# Side-chain changes in an antibody Fv designed against an FeoA-like protein

The target is an FeoA-like domain-containing protein from Alteromonadales, a member of a family associated with ferrous iron transport. Its site combines a helical face with neighbouring strands and loops, and is rich in acidic and small polar residues.

Target sequence: MTLWELNKGETANVSHLWEHLDDSVSTRLVEMGFETDQNITCLRRSVFAGPLVIQIGDCVYSLEQKIAEQIFISTQETIS

Starting Fv: VH: QVQLQESGPGLVKPSETLSLTCTVSGFLVSSSSWHWVRQAPGKGLEWLGVIYSDGYTTYNTPFTSRLTISVDTSKNQFSLKLSSVTAADTAVYYCARGDNSALAHWGQGTLVTVSS VL: EIVLTQSPDFQSVTPKEKVTITCRASQSVLRMLHWYQQKPDQSPKLLIKHASTLESGIPSRFSGSGSGTDFTLTINSLEAEDAATYYCQQRLRGKVTFGQGTKLEIK

In silico complex, binder last:
């Protein structure tokens, strides 16, 4: 699933960036904190496919749909 | 405490498939990325590939046609299959947990010898 | 492919001396460079993440510096237990590469 699919209040871990991303875009996302296994929280979603607001560590970013769809994530399954 | 343990046959015949399993304890295999790294006797570390928490895989270029990494969440394990092995595949094989671009926890390693 | 070249390949060192190991990347890896220690017959152990962040439980005599293409691992007062092979590792993008290793031996 991609970051665009993360709902308000949900948490996920970054899996990987889309492998066909331009190297400069990929490098910028890594600089922002989008590393594999990094925990991300969705703070809110805008209506009408507007930006997604997420938290990575101490940073908060507003991401357009096009960018958020290129960041793959995984939610943790619960095992007891 | 996160622990990783490699298991599998120590001897594999040329042209056959090398198959290893890494058993993970103290951490959910579905909650991280997992790597395989090998080291030929007396040589340096060679990264083989990774499986991400969503099941996507990335392999080192020389191995893309021969390598498969997979996860079994029910057993909390991940595994390696390397097909068509030769003597050049003789190495100690390590499994490792990914953590923000680094490999934070390593198994003890298992020697696999490719010989007739 | 990003190639990491370490220097030196081998060094014979005296206890209590300062030891410096370098790692050069063929292109910028930002600060996505990590250092490992591997003692004989043991698995590698992560020492330093992101060029300079010391892992929990690692002695403070170890330090790392650098960014971009040039990185340094320093052992400020070498101890006998530090005899090992040291590797740098990068992962700026999806694939991992290791340096060729630097072996330290006690004189």

Numbering runs sequentially along each chain rather than following an antibody scheme. Binder residues are marked heavy or light, and unmarked residues are the target's. Structures and outcomes alike are computed, so every verdict rests on a modelled interface and none on an experiment.

In the starting design, heavy Y52, heavy D54 and heavy Y56 cover the strand at S15 and H16. Heavy S33, heavy N100, heavy S101 and light H50 hydrogen-bond along the stretch from E35 to Q38. Light L30, light M32 and light R93 meet the helix between D23 and E31. Each mutant is made from the running best and compared with it.

## Heavy S31E

Heavy S31E, in CDR-H1, is predicted to be damaging. The serine only grazes N13 and Q76, and with glutamate the Fv cannot be placed reliably. Added negative charge may suit this acidic target poorly, although no specific contact shows it.

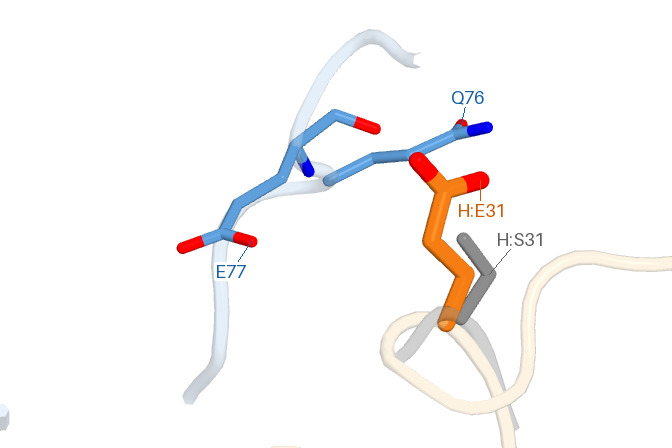
Heavy S31E laid onto the earlier design's pose near Q76 and E77, with the old side chain gray, the new one orange and target residues blue. Only one of the repeated predictions is pictured each time, with dashes for its possible hydrogen bonds; the text follows the consensus of the predictions, so the two can differ.

## Heavy Y56P

The CDR-H2 change heavy Y56P is predicted to be tolerated, with no clear gain. Tyrosine lies against H16 and hydrogen-bonds to E19, whereas proline keeps only the H16 contact. New bonds from heavy S53 to S74 and from the heavy S101 backbone to E35 may compensate. The running best keeps its tyrosine.

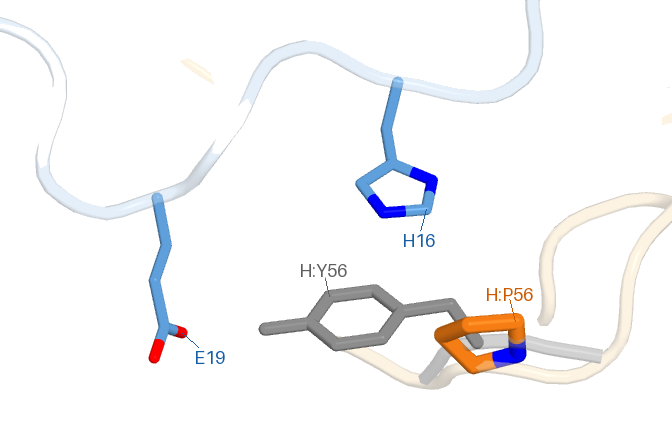
Heavy Y56P beside H16 and E19.

## Heavy D54S and light L30R

Together, heavy D54S and light L30R are predicted to be severely damaging. The aspartate bonds to S15, and the CDR-L1 leucine rests on T27 and E31; the mutant has no dependable pose. Arginine may fit the helix less well despite the nearby acid, but the effects of the changes cannot be separated.

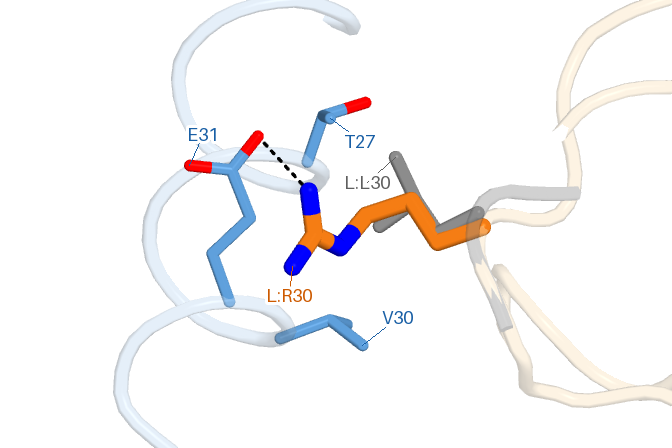
Light L30R with T27, V30 and E31.

## Heavy S30Y

Heavy S30Y is predicted to be neutral. A faint contact with S74 gives way to a ring lying against Q76. This CDR-H1 position seems to have room for bulk without profiting from it, and the change is not retained.

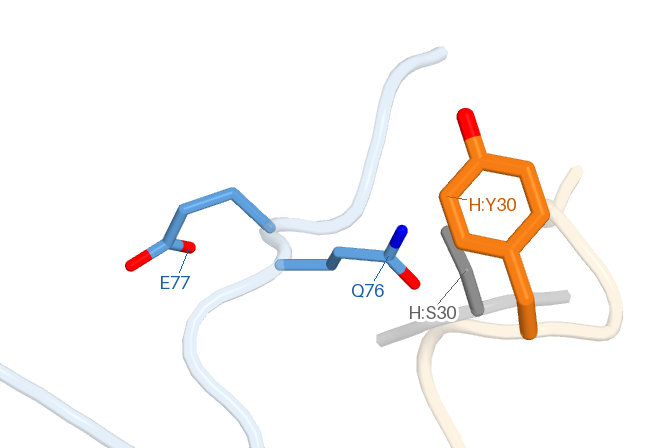
Heavy S30Y near Q76 and E77.

## Heavy Y56L and light M32I

Pairing heavy Y56L with light M32I is predicted to be damaging. The tyrosine engages H16 and E19 and the methionine lies across V30 and E35, but the mutant's placement is uncertain. Leucine cannot bond to E19, although the tolerated proline cannot either. Suspicion therefore falls on the stiffer, branched isoleucine, without proof.

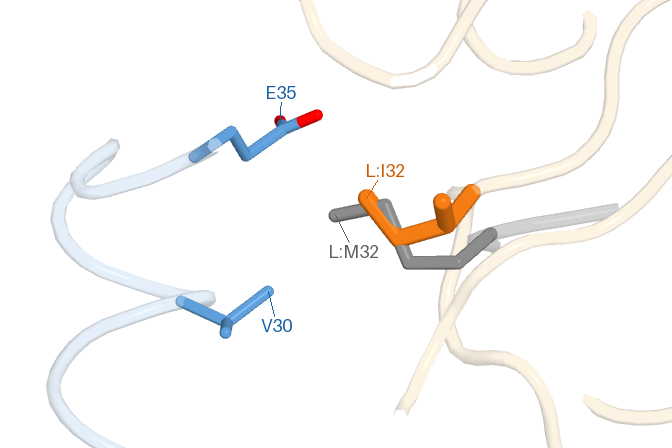
Light M32I beside V30 and E35.

## Heavy S53T and heavy D99S

The mutant carrying heavy S53T and heavy D99S is predicted to be advantageous and becomes the running best. Before and after, the CDR-H2 residue only brushes S15 and S74, and the CDR-H3 residue D37. Elsewhere, heavy S101 settles against E35 and light L92 against T27, while heavy S33 loses its bonding to D37. Removing an acid near D37 plausibly eases repulsion, but the credit belongs to the pair.

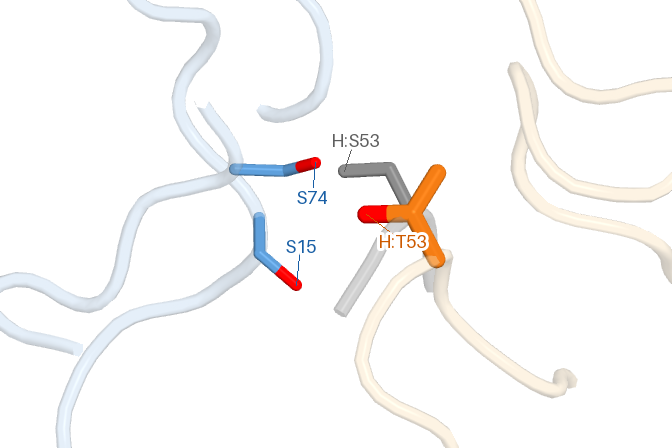
Heavy S53T with S15 and S74.

## Heavy S101V

In CDR-H3, heavy S101V is predicted to be damaging. Serine sits against E35 and bonds to it through the backbone. Valine makes only glancing contact with E35 and T36, and light H50 also loses its close fit to E35. A branched, nonpolar group probably hinders the approach to this glutamate.

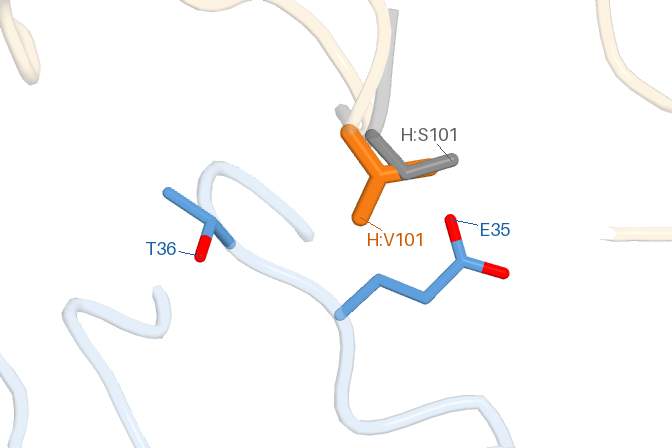
Heavy S101V near E35 and T36.

## Heavy S99K

Heavy S99K is predicted to be advantageous and is carried forward. Like serine, lysine has only marginal contact with D37, so any attraction presumably acts at longer range than a salt bridge. Heavy N100 gains a hydrogen bond to the T36 backbone, while heavy D54 loses its bond to H16. The progression from acidic through neutral to basic fits a preference for positive charge here.

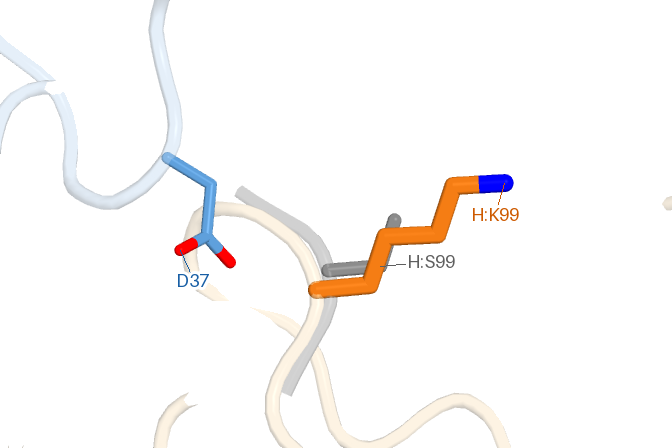
Heavy S99K beside D37.

## Heavy D54Y

The prediction for heavy D54Y is that it is strongly damaging. In the running best, the aspartate skims S15, H16 and F72; with tyrosine, no trustworthy arrangement emerges. The ring may be hard to accommodate in this background, though such light contacts do not explain so large a loss.

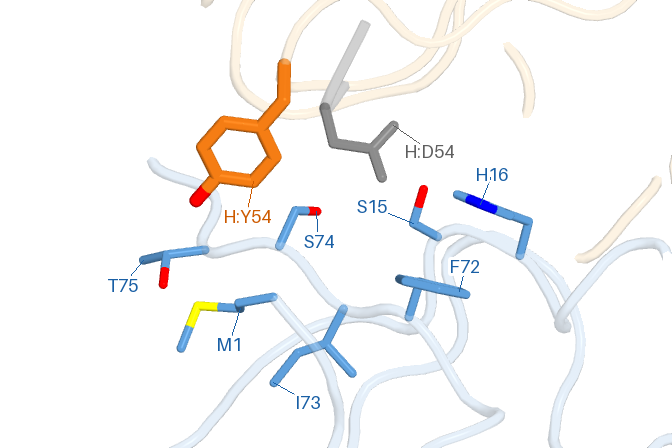
Heavy D54Y among target residues including S15, H16, F72 and S74.

## Light M32Y

Light M32Y is predicted to be highly damaging. Methionine fits against V30 and E35, whereas the tyrosine mutant cannot be positioned with confidence. A slender, flexible chain seems to suit this junction of helix and loop better than a rigid ring, which is consistent with the earlier isoleucine-containing mutant.

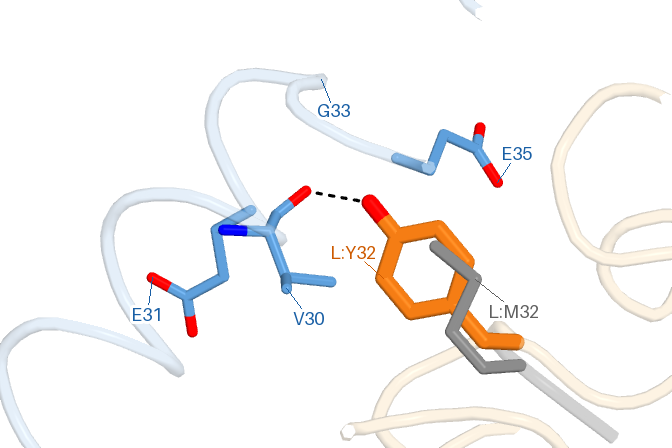
Light M32Y with V30, E31, G33 and E35.

## Light R91H

The CDR-L3 change light R91H is predicted to be damaging. Arginine just reaches T36, and histidine holds no persistent contact. Heavy N100 loses bonds to T36 and D37, and heavy S101 its backbone bond to E35, although heavy S33 and heavy D54 regain bonds to D37 and S15, respectively. The harm may thus be indirect, through a shift in CDR-H3.

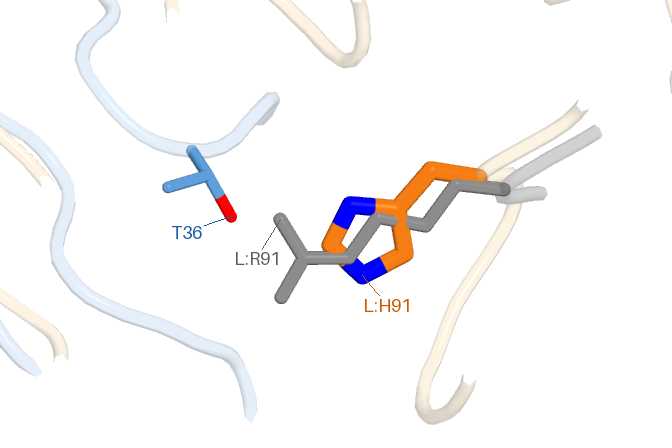
Light R91H near T36.

## Heavy T53I and light R91K

Combined, heavy T53I and light R91K are predicted to be severely damaging. Isoleucine trades the threonine's hydrogen bond to S74, present in the running best, for packing against N13, S15 and S74. Lysine bonds to T36, which arginine only grazes. However, heavy N100 loses its bonds to T36 and D37, and light L92 its fit to T27. These losses may outweigh the local gains, but neither change can be blamed alone.

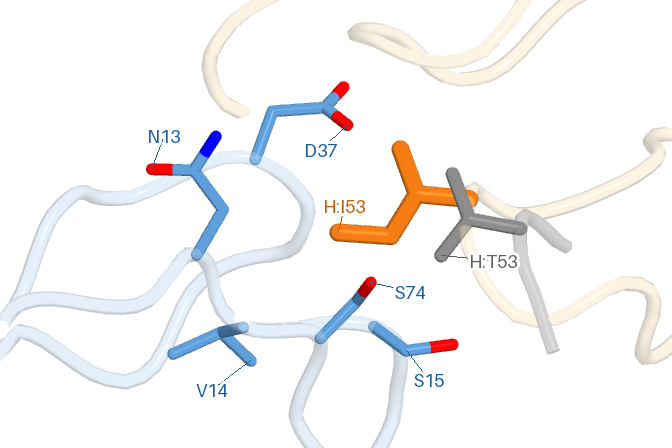
Heavy T53I with nearby residues including N13, S15 and S74.

## Heavy N100G

Heavy N100G is predicted to be advantageous, giving a new running best. Glycine gives up the asparagine's bond to the T36 backbone but keeps the main-chain bond to D37. No new contact explains the gain; glycine's small size and conformational freedom may let CDR-H3 lie against the target with less strain.

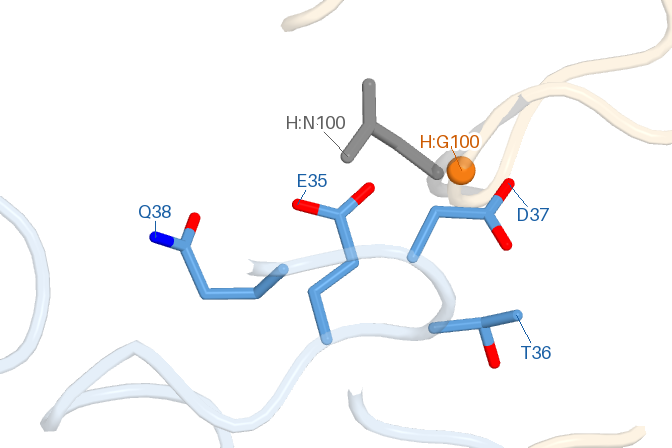
Heavy N100G alongside E35, T36, D37 and Q38.

## Heavy G100N and light L92Y

Heavy G100N with light L92Y is predicted to be very damaging. The glycine backbone bonds to D37 and the leucine leans on T27, but the mutant finds no reliable placement. Restoring asparagine undoes the preceding gain, and the size of the drop suggests that a bulky tyrosine at the helix adds its own penalty.

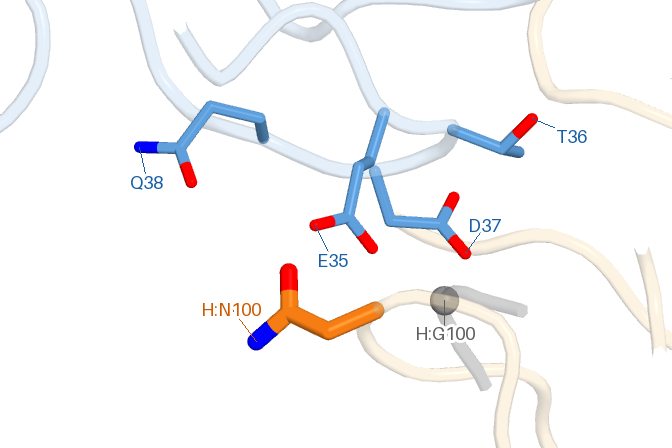
Heavy G100N facing the stretch from E35 to Q38.

## Heavy D54Y in the heavy G100 background

With heavy G100 in place, heavy D54Y is again predicted to be damaging, though less severely. Tyrosine now lies against S15 and H16 and hydrogen-bonds to them, where aspartate hardly reaches them. The added contacts do not account for the loss; fitting the ring may carry a cost that they fail to repay.

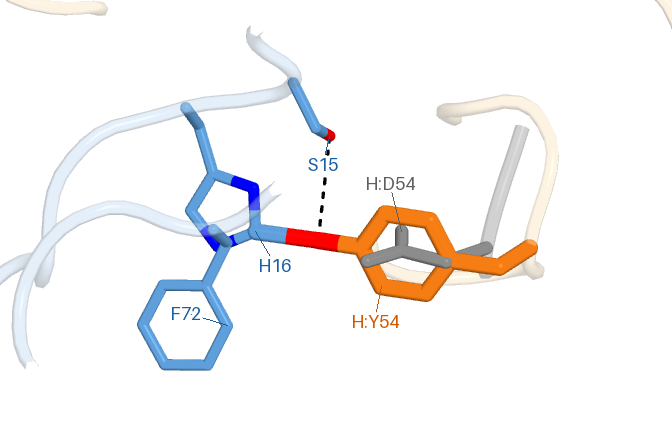
Heavy D54Y with S15, H16 and F72.

## Heavy D54E and light R91S

Heavy D54E and light R91S are together predicted to be tolerated, leaving the running best unchanged. Glutamate bonds to S15 and H16, which aspartate only skims, while serine loses arginine's faint contact with T36. Heavy S31 gains a bond to the E77 backbone, light L30 meets T27, and light L92 moves from T27 to V30. The changes may each be neutral or may offset one another.

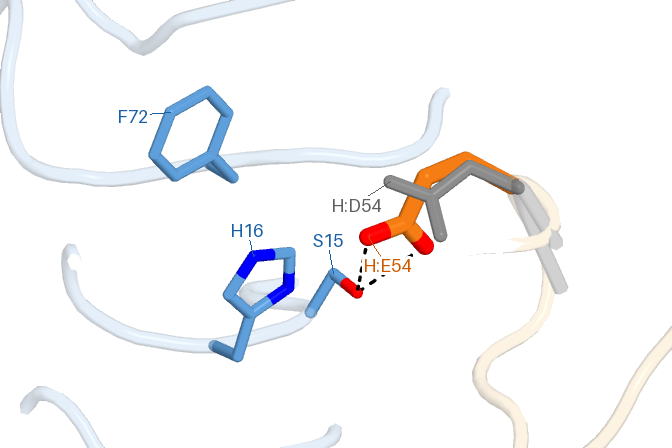
Heavy D54E beside S15, H16 and F72.

## Heavy S53T, D99K and N100G together

The best design overall carries heavy S53T, D99K and N100G, a combination predicted to be strongly advantageous over the start. Its interface is modelled with moderate confidence.

Final Fv: VH: QVQLQESGPGLVKPSETLSLTCTVSGFLVSSSSWHWVRQAPGKGLEWLGVIYTDGYTTYNTPFTSRLTISVDTSKNQFSLKLSSVTAADTAVYYCARGKGSALAHWGQGTLVTVSS VL: EIVLTQSPDFQSVTPKEKVTITCRASQSVLRMLHWYQQKPDQSPKLLIKHASTLESGIPSRFSGSGSGTDFTLTINSLEAEDAATYYCQQRLRGKVTFGQGTKLEIK

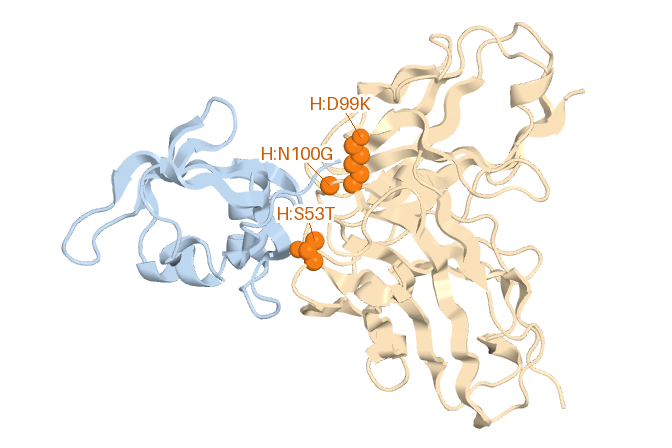
The final complex, with the target pale blue, the binder pale orange and side chains that differ from the start as orange spheres.

The predictions favor a CDR-H3 that brings its backbone close to E35 and D37. This means glycine at heavy 100, serine rather than valine at heavy 101, and lysine at heavy 99, with light H50 also bonding to E35.

On the helix, the favored design keeps nonpolar, non-aromatic side chains: light L30 on V30 and E31, light M32 on V30 and E35, and light L92 on T27. Light R93 supplies a salt bridge to D23. At the strand, heavy Y52 and heavy Y56 cover H16, though proline can replace the latter, and the best variants have threonine at heavy 53 and an acid at heavy 54. Heavy F27 and heavy R97 meet the target's C-terminal end. Like heavy Y52, light H50 and light R93, they are never varied, so their roles rest on modelled contacts alone.

The predictions disfavor tyrosine at heavy 54 or light 32, and probably at light 92, as well as glutamate at heavy 31 and histidine at light 91. Overall, they appear to reward a close backbone fit and compatible charge more than added bulk or extra contacts.